The target is SdhE, an FAD assembly factor from Pseudomonadota, a small helical protein that helps attach FAD to succinate dehydrogenase; the chain used here may be one domain of it. The binder is a nanobody of 117 residues. Both are numbered sequentially along the chains shown, so the nanobody numbers don't follow an antibody scheme.

Target sequence: MLAEVAKLRWRCRRGMRELDAILTNFLQTSYESLSVDDKVRFEALLELPDPELHAYLLGRYDATDANVEALLNRIRTEFHS

Starting nanobody: EVQLVESGGGLVQPGGSLRLSCVGSGRTFDDALTGWYRQAPGQEPEFLARITSGGSTKYADSVKGRFTISRDLAKSTVYLQMDYLKPEDTAVYYCNAFPLPTLSLAWGQGTQVTVSS

The predicted pose of the binder on its target:
Amino acid sequence: MLAEVAKLRWRCRRGMRELDAILTNFLQTSYESLSVDDKVRFEALLELPDPELHAYLLGRYDATDANVEALLNRIRTEFHS
Amino acid sequence: EVQLVESGGGLVQPGGSLRLSCVGSGRTFDDALTGWYRQAPGQEPEFLARITSGGSTKYADSVKGRFTISRDLAKSTVYLQMDYLKPEDTAVYYCNAFPLPTLSLAWGQGTQVTVSS
């Protein structure tokens, strides 16, 4: 499980400075506490193209699934705290 | 709404093999993160394997080399080939899918695998 966090940390480095900072912060602070479902959701979000993921994290796109939107809100909030 | 149905579970002797199938509705797996998990009674759910939308696979260390995830997109099916089964592999096995177009996680209802003499 800790080895998986290290692999996810590498995947969070995508070459877009703002996106990297947001994802790395969340991975360090909160990923291990996520439910099984939210860990799946987080990994799936990392498969999105960088511009699309960035738009979700800025709140420019709304996720229709309430659980995905809640995860996005948590990521946003924890970055600014 | 995505629906997933697992099948292929059953009773098998130690050292045996099973292939689990997860049939999804429509074109669920074309652009989805898909995985297999298991849960034994009184235990936390355990990650086993996943295949990304692009076809990249990952396995838990406990099953690496014995289990293989694959998919057949034309049949809307994801498989888990399980070889060299052990009694500790006894559990209910679940598939899930996270289609990237909808971003909505779905789970199957599970299939029982029992490894016993």

Every structure and every outcome described here is computed, and none has been measured.

In its modelled pose, the starting design sits mainly on the target's helical stretch from Val36 to Glu47, with CDR3 reaching across to the Ala63–Asp65 loop and the nearby helical residues Tyr56 and Val68. Leu33 in CDR1 lies on target Glu43 and Ala44. In CDR2, Thr52 and Ser53 meet target Glu47, while Lys58 forms salt bridges with target Glu4 and Glu43. CDR3 supplies most of the greasy contact: Phe98, Leu100, Leu103 and Leu105 spread over the helices, and Ser104 hydrogen-bonds to target Asp65. At the framework edge, Tyr37, Pro45 and Trp107 cover target Val36, and Trp107 also hydrogen-bonds to target Asp37.

The first variant carries Leu33Val, a trim of the CDR1 side chain resting on target Glu43 and Ala44. Grafting Leu33Val onto the working design is predicted to improve its grip on the target, and the edit is kept. Val33 now touches target Ala44 and Glu47, and Phe98 and Leu103 both pick up target Leu45. Against that, Ser53 loses its hydrogen bonds to target Glu47. With contacts moving both ways, the pose doesn't settle why the balance is favorable.

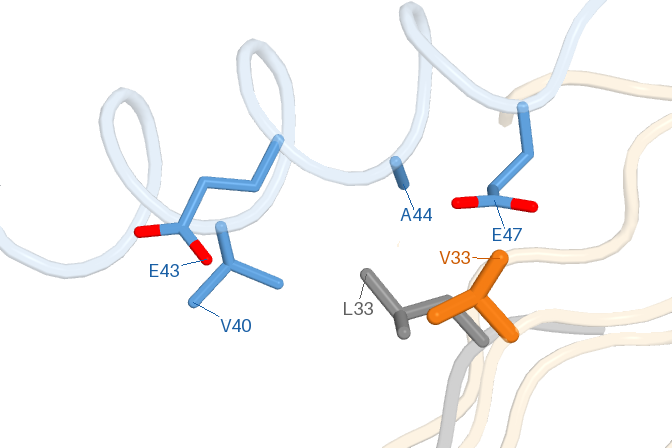
Close-up of Leu33Val, with the old side chain in gray, the new one in orange and target residues Val40, Glu43, Ala44 and Glu47 in blue. Throughout, dashed lines are the polar contacts of just the one model drawn; the description keeps to bonds found in a majority of the models.

Next comes Phe98Trp in CDR3, where Phe98 nestles among target Arg41, Ala44, Leu45 and Val68. Here's my read on Phe98Trp: probably a large loss in predicted affinity, so Phe98 stays. The model doesn't settle on a pose for this variant, so there are no new contacts to read. Tryptophan's extra bulk may be more than this spot can take.

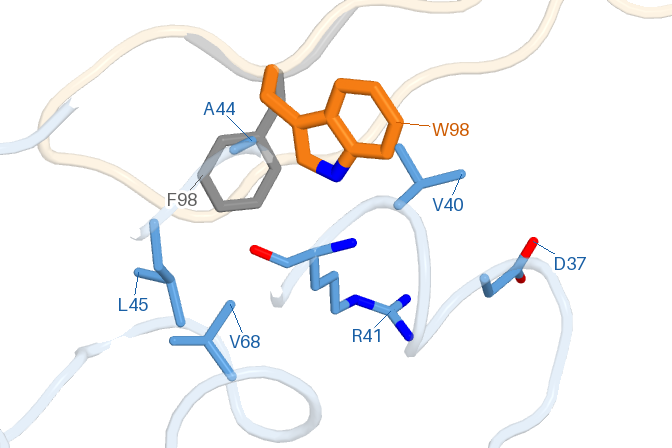
Close-up of Phe98Trp, laid onto the earlier design's pose, with target residues Asp37, Val40, Arg41, Ala44, Leu45 and Val68.

Another variant joins Thr102Ser + Leu103Glu. Thr102 only grazes target Thr64 and Asp65, whereas Leu103 is in firm contact with target Leu45, Tyr56 and Val68. The predicted effect of the pair on target engagement is a severe reduction relative to the working design, which carries on unchanged. Again the pose is unreliable. A charged glutamate replacing leucine on a greasy patch is a likely contributor, but the two edits aren't separated.

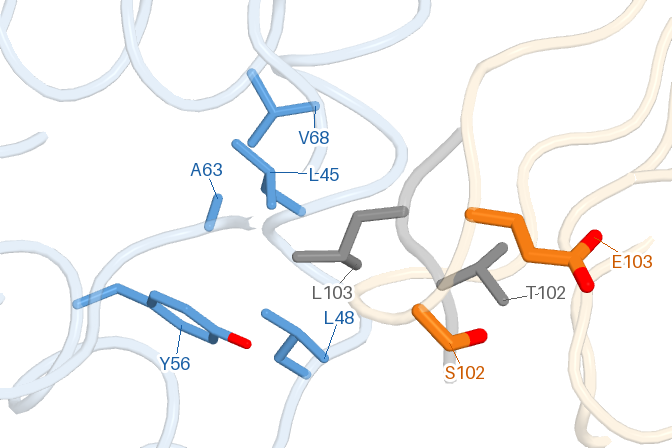
Close-up of Thr102Ser + Leu103Glu, laid onto the earlier design's pose, with target residues Leu45, Leu48, Tyr56, Ala63 and Val68.

Asn96Asp changes a CDR3 residue that makes only marginal contact with target Val40. For Asn96Asp, the model expects binding to fall sharply, and the edit is dropped. No dependable pose emerges, and such a slight contact can't explain so large a loss. The added negative charge, in a neighborhood that includes target Asp37, may play a part.

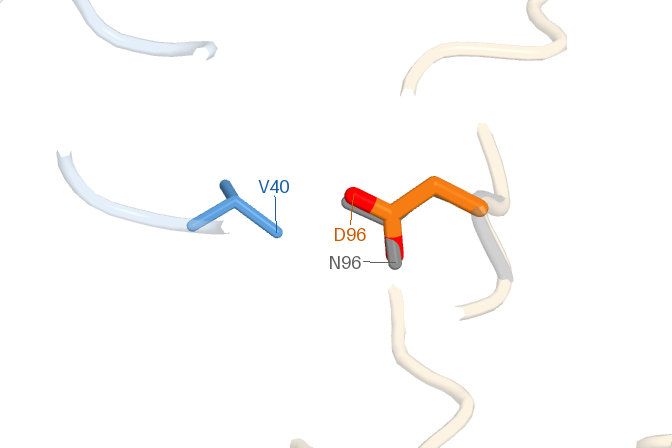
Close-up of Asn96Asp, laid onto the earlier design's pose, with target residue Val40.

The following variant combines Val33Phe + Ser104Thr. Val33 touches target Ala44 and Glu47; Ser104 hydrogen-bonds to target Asp65. As long as both edits are included, the binder is predicted to outbind the working design, and the pair is carried forward. Phe33 covers target Glu43, Ala44 and Glu47 together, Thr104 keeps the hydrogen bond to Asp65, and Lys58 regains its salt bridges with target Glu4 and Glu43. The larger aromatic surface at 33 plausibly helps, though this variant can't divide the credit.

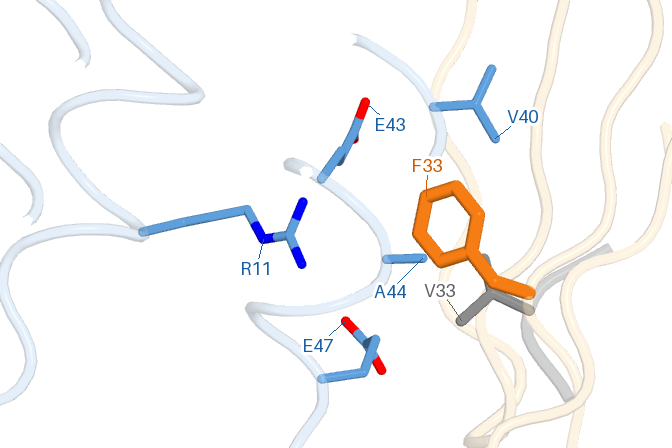
Close-up of Val33Phe, with target residues Arg11, Val40, Glu43, Ala44 and Glu47.

Tyr59Ile + Leu105Ile pairs a CDR2 residue that has no lasting contact with the target and a CDR3 leucine seated on target Asp37, Val40 and Arg41. Grafting the pair onto the working design is predicted to loosen its grip on the target badly, and neither edit is kept. The pose is lost too, so the contacts can't say which edit does the damage.

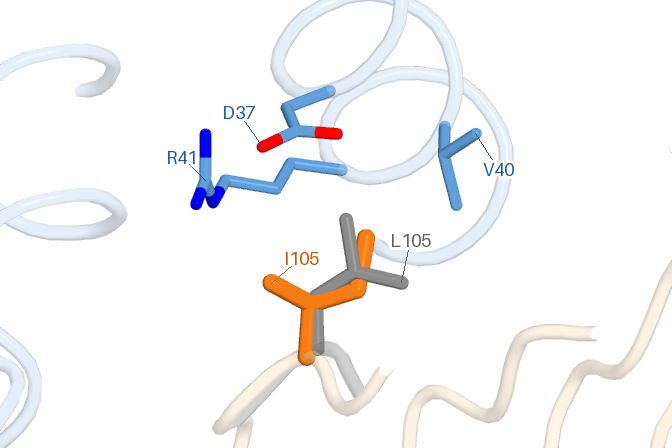
Close-up of Leu105Ile from this pair, with target residues Asp37, Val40 and Arg41.

Phe98Leu returns to the CDR3 position over target Arg41, Ala44 and Val68, this time with a smaller side chain. Here's my read on Phe98Leu: probably no real difference in predicted affinity, and the working design keeps Phe98. Leu98 still covers target Arg41 and Ala44 but gives up Val68. A greasy side chain of either size seems to serve here.

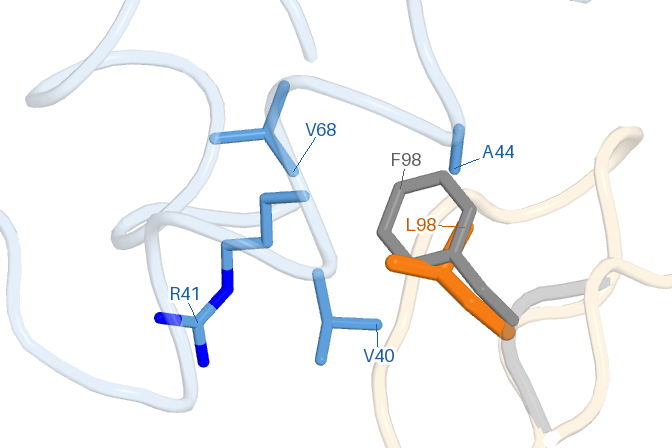
Close-up of Phe98Leu, with target residues Val40, Arg41, Ala44 and Val68.

Leu105Ile now appears alone, again replacing the leucine on target Asp37, Val40 and Arg41. Its predicted effect on target engagement is a severe reduction relative to the working design, so Leu105 remains. This single edit is enough for a collapse like the pair's, which leaves the contribution of Tyr59Ile unknown. Isoleucine is as greasy as leucine but branched differently, so side-chain shape may be what matters.

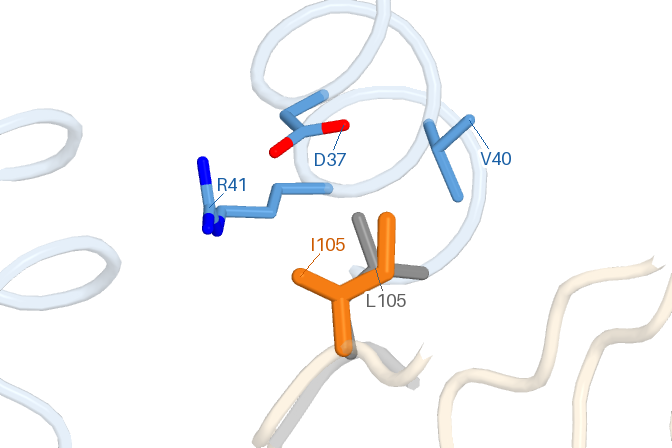
Close-up of Leu105Ile as a single edit, with target residues Asp37, Val40 and Arg41.

Phe33Leu takes the CDR1 aromatic off target Glu43, Ala44 and Glu47. For Phe33Leu, the model expects binding to fall steeply, and Phe33 is retained. Leu33 holds on to target Glu43 and Ala44 but loses Glu47, while Leu100 gains contact with Ala44. Leucine's smaller reach is a reasonable explanation.

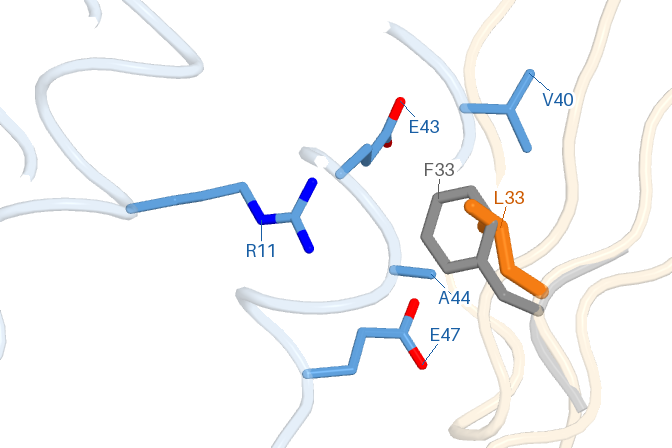
Close-up of Phe33Leu, with target residues Arg11, Val40, Glu43, Ala44 and Glu47.

In CDR2, Thr52Ile alters a side chain that lies against target Glu47. As long as Thr52Ile is included, the binder is predicted to track the working design closely; the edit isn't adopted. Ile52 keeps the Glu47 contact, although Lys58 loses its salt bridges to target Glu4 and Glu43. Those bridges may be worth little.

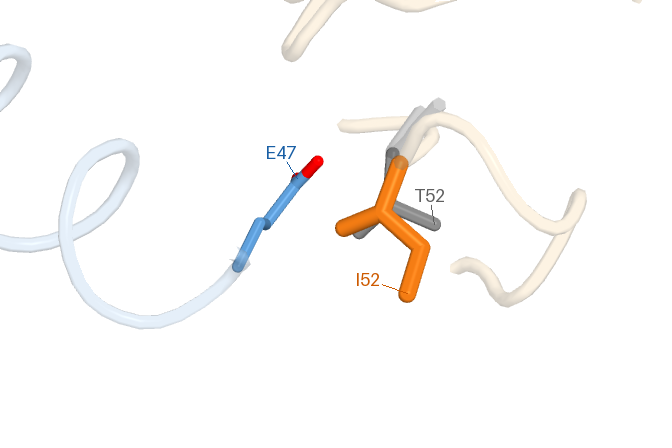
Close-up of Thr52Ile, with target residue Glu47.

Leu103Phe enlarges the CDR3 side chain that now rests on target Tyr56. Grafting Leu103Phe onto the working design is predicted to loosen its grip on the target, so Leu103 stays. Phe103 actually touches more of the target, reaching Tyr56, Ala63 and Val68. The contacts don't explain the loss, though the added bulk may carry a cost they don't show.

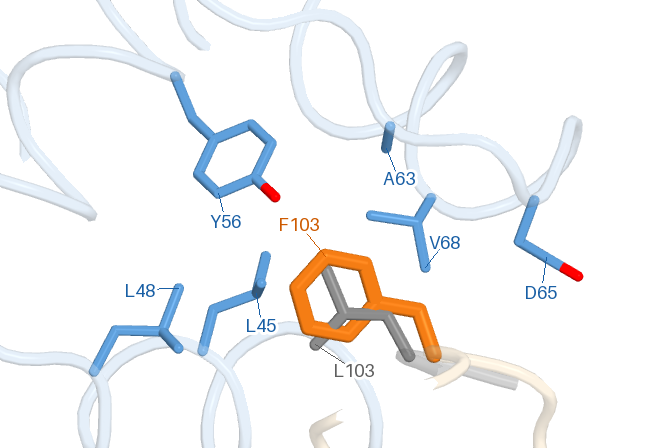
Close-up of Leu103Phe, with target residues Leu45, Leu48, Tyr56, Ala63, Asp65 and Val68.

Leu100Arg places a positive charge at a CDR3 position that touches target Glu47. Here's my read on Leu100Arg: probably no real difference in predicted affinity, and it isn't carried forward. Arg100 sits against target Leu48 and forms a salt bridge with Glu52, while Lys58 loses its bridge to target Glu4. The exchange of contacts may simply balance out.

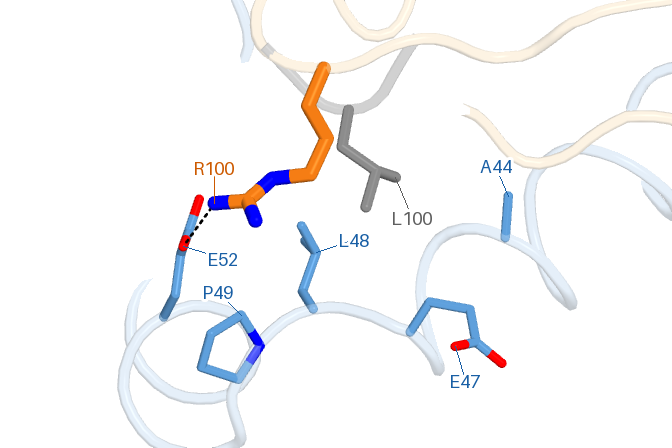
Close-up of Leu100Arg, with target residues Ala44, Glu47, Leu48, Pro49 and Glu52.

Thr104Arg replaces the CDR3 threonine that hydrogen-bonds to target Asp65. Its predicted effect on target engagement is a plain reduction relative to the working design, and Thr104 stays. Arg104 has only glancing contact with Asp65 and no longer makes that hydrogen bond. Opposite charge alone evidently doesn't make up for it in the model.

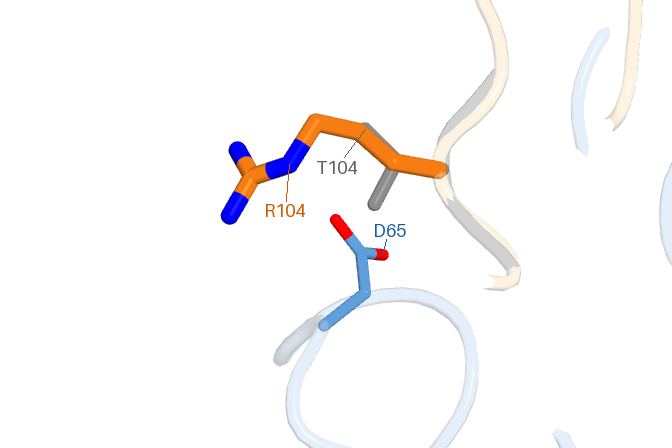
Close-up of Thr104Arg, with target residue Asp65.

Lys58Tyr removes the CDR2 lysine that bridges target Glu4 and Glu43. For Lys58Tyr, the model expects binding to hold, and the working design is left as it is. Tyr58 finds no lasting contact, but Phe33 gains target Val40 and Ser53 hydrogen-bonds to Glu47. These gains may offset the lost charge pairing.

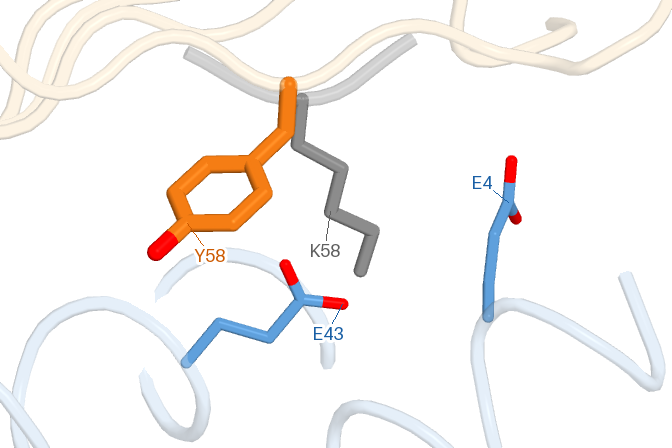
Close-up of Lys58Tyr, with target residues Glu4 and Glu43.

Phe98Trp is now tried again, in the background with Phe33 and Thr104; Phe98 still covers target Arg41, Ala44 and Val68. As long as Phe98Trp is included, the binder is predicted to underperform the working design by a wide margin, so Phe98 stays once more. The pose is again unreliable, and excess bulk remains the likeliest reason.

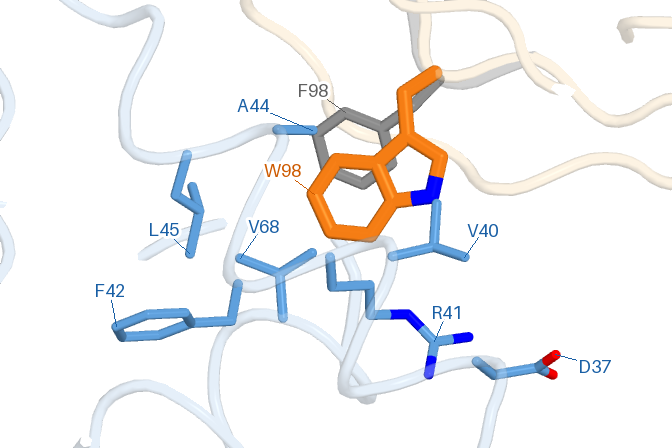
Close-up of Phe98Trp in the newer background, laid onto the earlier design's pose, with target residues Asp37, Val40, Arg41, Phe42, Ala44, Leu45 and Val68.

Leu100Tyr puts an aromatic side chain with a hydroxyl where Leu100 touches target Glu47. Grafting Leu100Tyr onto the working design is predicted to improve its grip on the target greatly, and the edit is kept. Tyr100 lies against target Ala44 and Leu48 and hydrogen-bonds to the backbone of Ala44. Lys58 loses its salt bridges and Leu103 its contact with Tyr56, yet tyrosine's mix of greasy surface and polar group plausibly outweighs both.

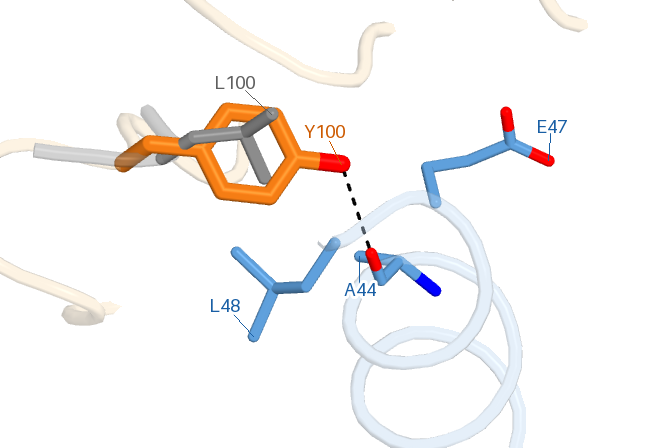
Close-up of Leu100Tyr, with target residues Ala44, Glu47 and Leu48.

Phe33Asn + Lys58Arg changes CDR1 and CDR2 together. Phe33 covers target Val40, Glu43, Ala44 and Glu47, while Lys58 merely skims Glu43. Here's my read on the pair: probably a large loss in predicted affinity, and neither edit is kept. Asn33 scarcely meets Ala44 and Glu47, and Arg58 ends up against target Arg11, a like charge. Losing the greasy surface at 33 is a likely cause, but the edits aren't separated.

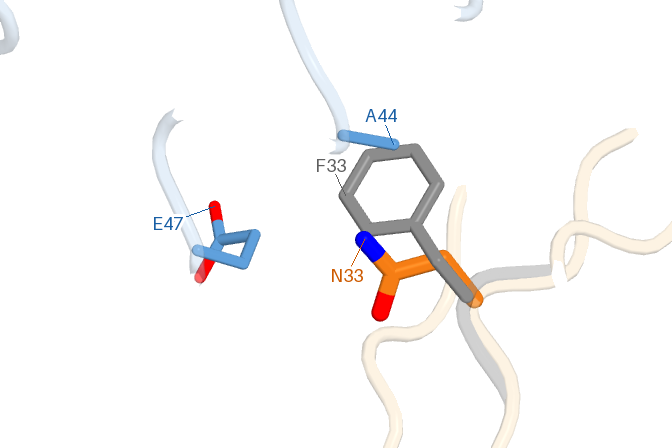
Close-up of Phe33Asn, with the old binder laid onto the new pose and target residues Ala44 and Glu47.

The best design overall is therefore the one carrying Leu33Phe + Leu100Tyr + Ser104Thr relative to the start, and it is predicted to bind far better than the starting nanobody.

Final nanobody: EVQLVESGGGLVQPGGSLRLSCVGSGRTFDDAFTGWYRQAPGQEPEFLARITSGGSTKYADSVKGRFTISRDLAKSTVYLQMDYLKPEDTAVYYCNAFPYPTLTLAWGQGTQVTVSS

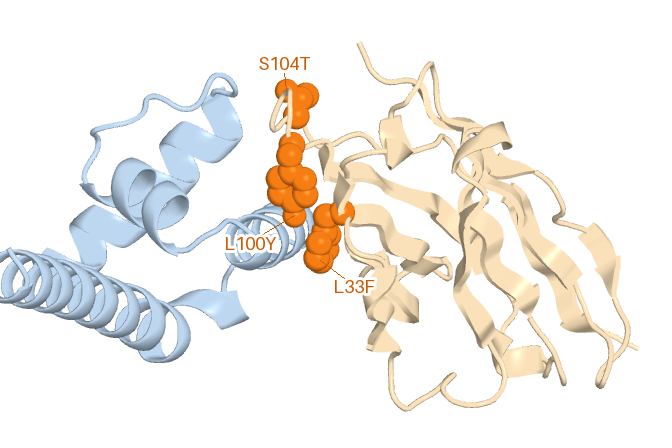
The whole final complex, with the target in pale blue, the binder in pale orange and the side chains that differ from the start as orange spheres.

What the predictions favor is a snug, mostly greasy surface over the target's Val36–Leu48 stretch, with a few well-placed polar contacts. Binder position 33 favors phenylalanine, which spans target Val40, Glu43, Ala44 and Glu47; leucine falls well short of it, and asparagine also fares badly, though only alongside Lys58Arg. Position 100 favors tyrosine, which adds a hydrogen bond to the Ala44 backbone, while leucine and arginine are about equal to each other.

Position 98 accepts phenylalanine or leucine but not tryptophan. Position 105 wants leucine specifically, since isoleucine alone is costly. Position 103 is best left as leucine: phenylalanine is worse, and glutamate fails in company with Thr102Ser. At position 104, a small hydroxyl side chain that hydrogen-bonds to target Asp65 suits better than arginine; whether threonine beats serine is untested on its own. Asn96 is best left alone, for reasons the contacts don't reveal.

CDR2 looks more forgiving, with Thr52Ile and Lys58Tyr both predicted to be neutral, so salt bridges from Lys58 are a poor place to look for gains. The things to avoid are excess bulk at 98 and 103, a lost aromatic at 33, and negative charge at 96 or, more tentatively, at 103.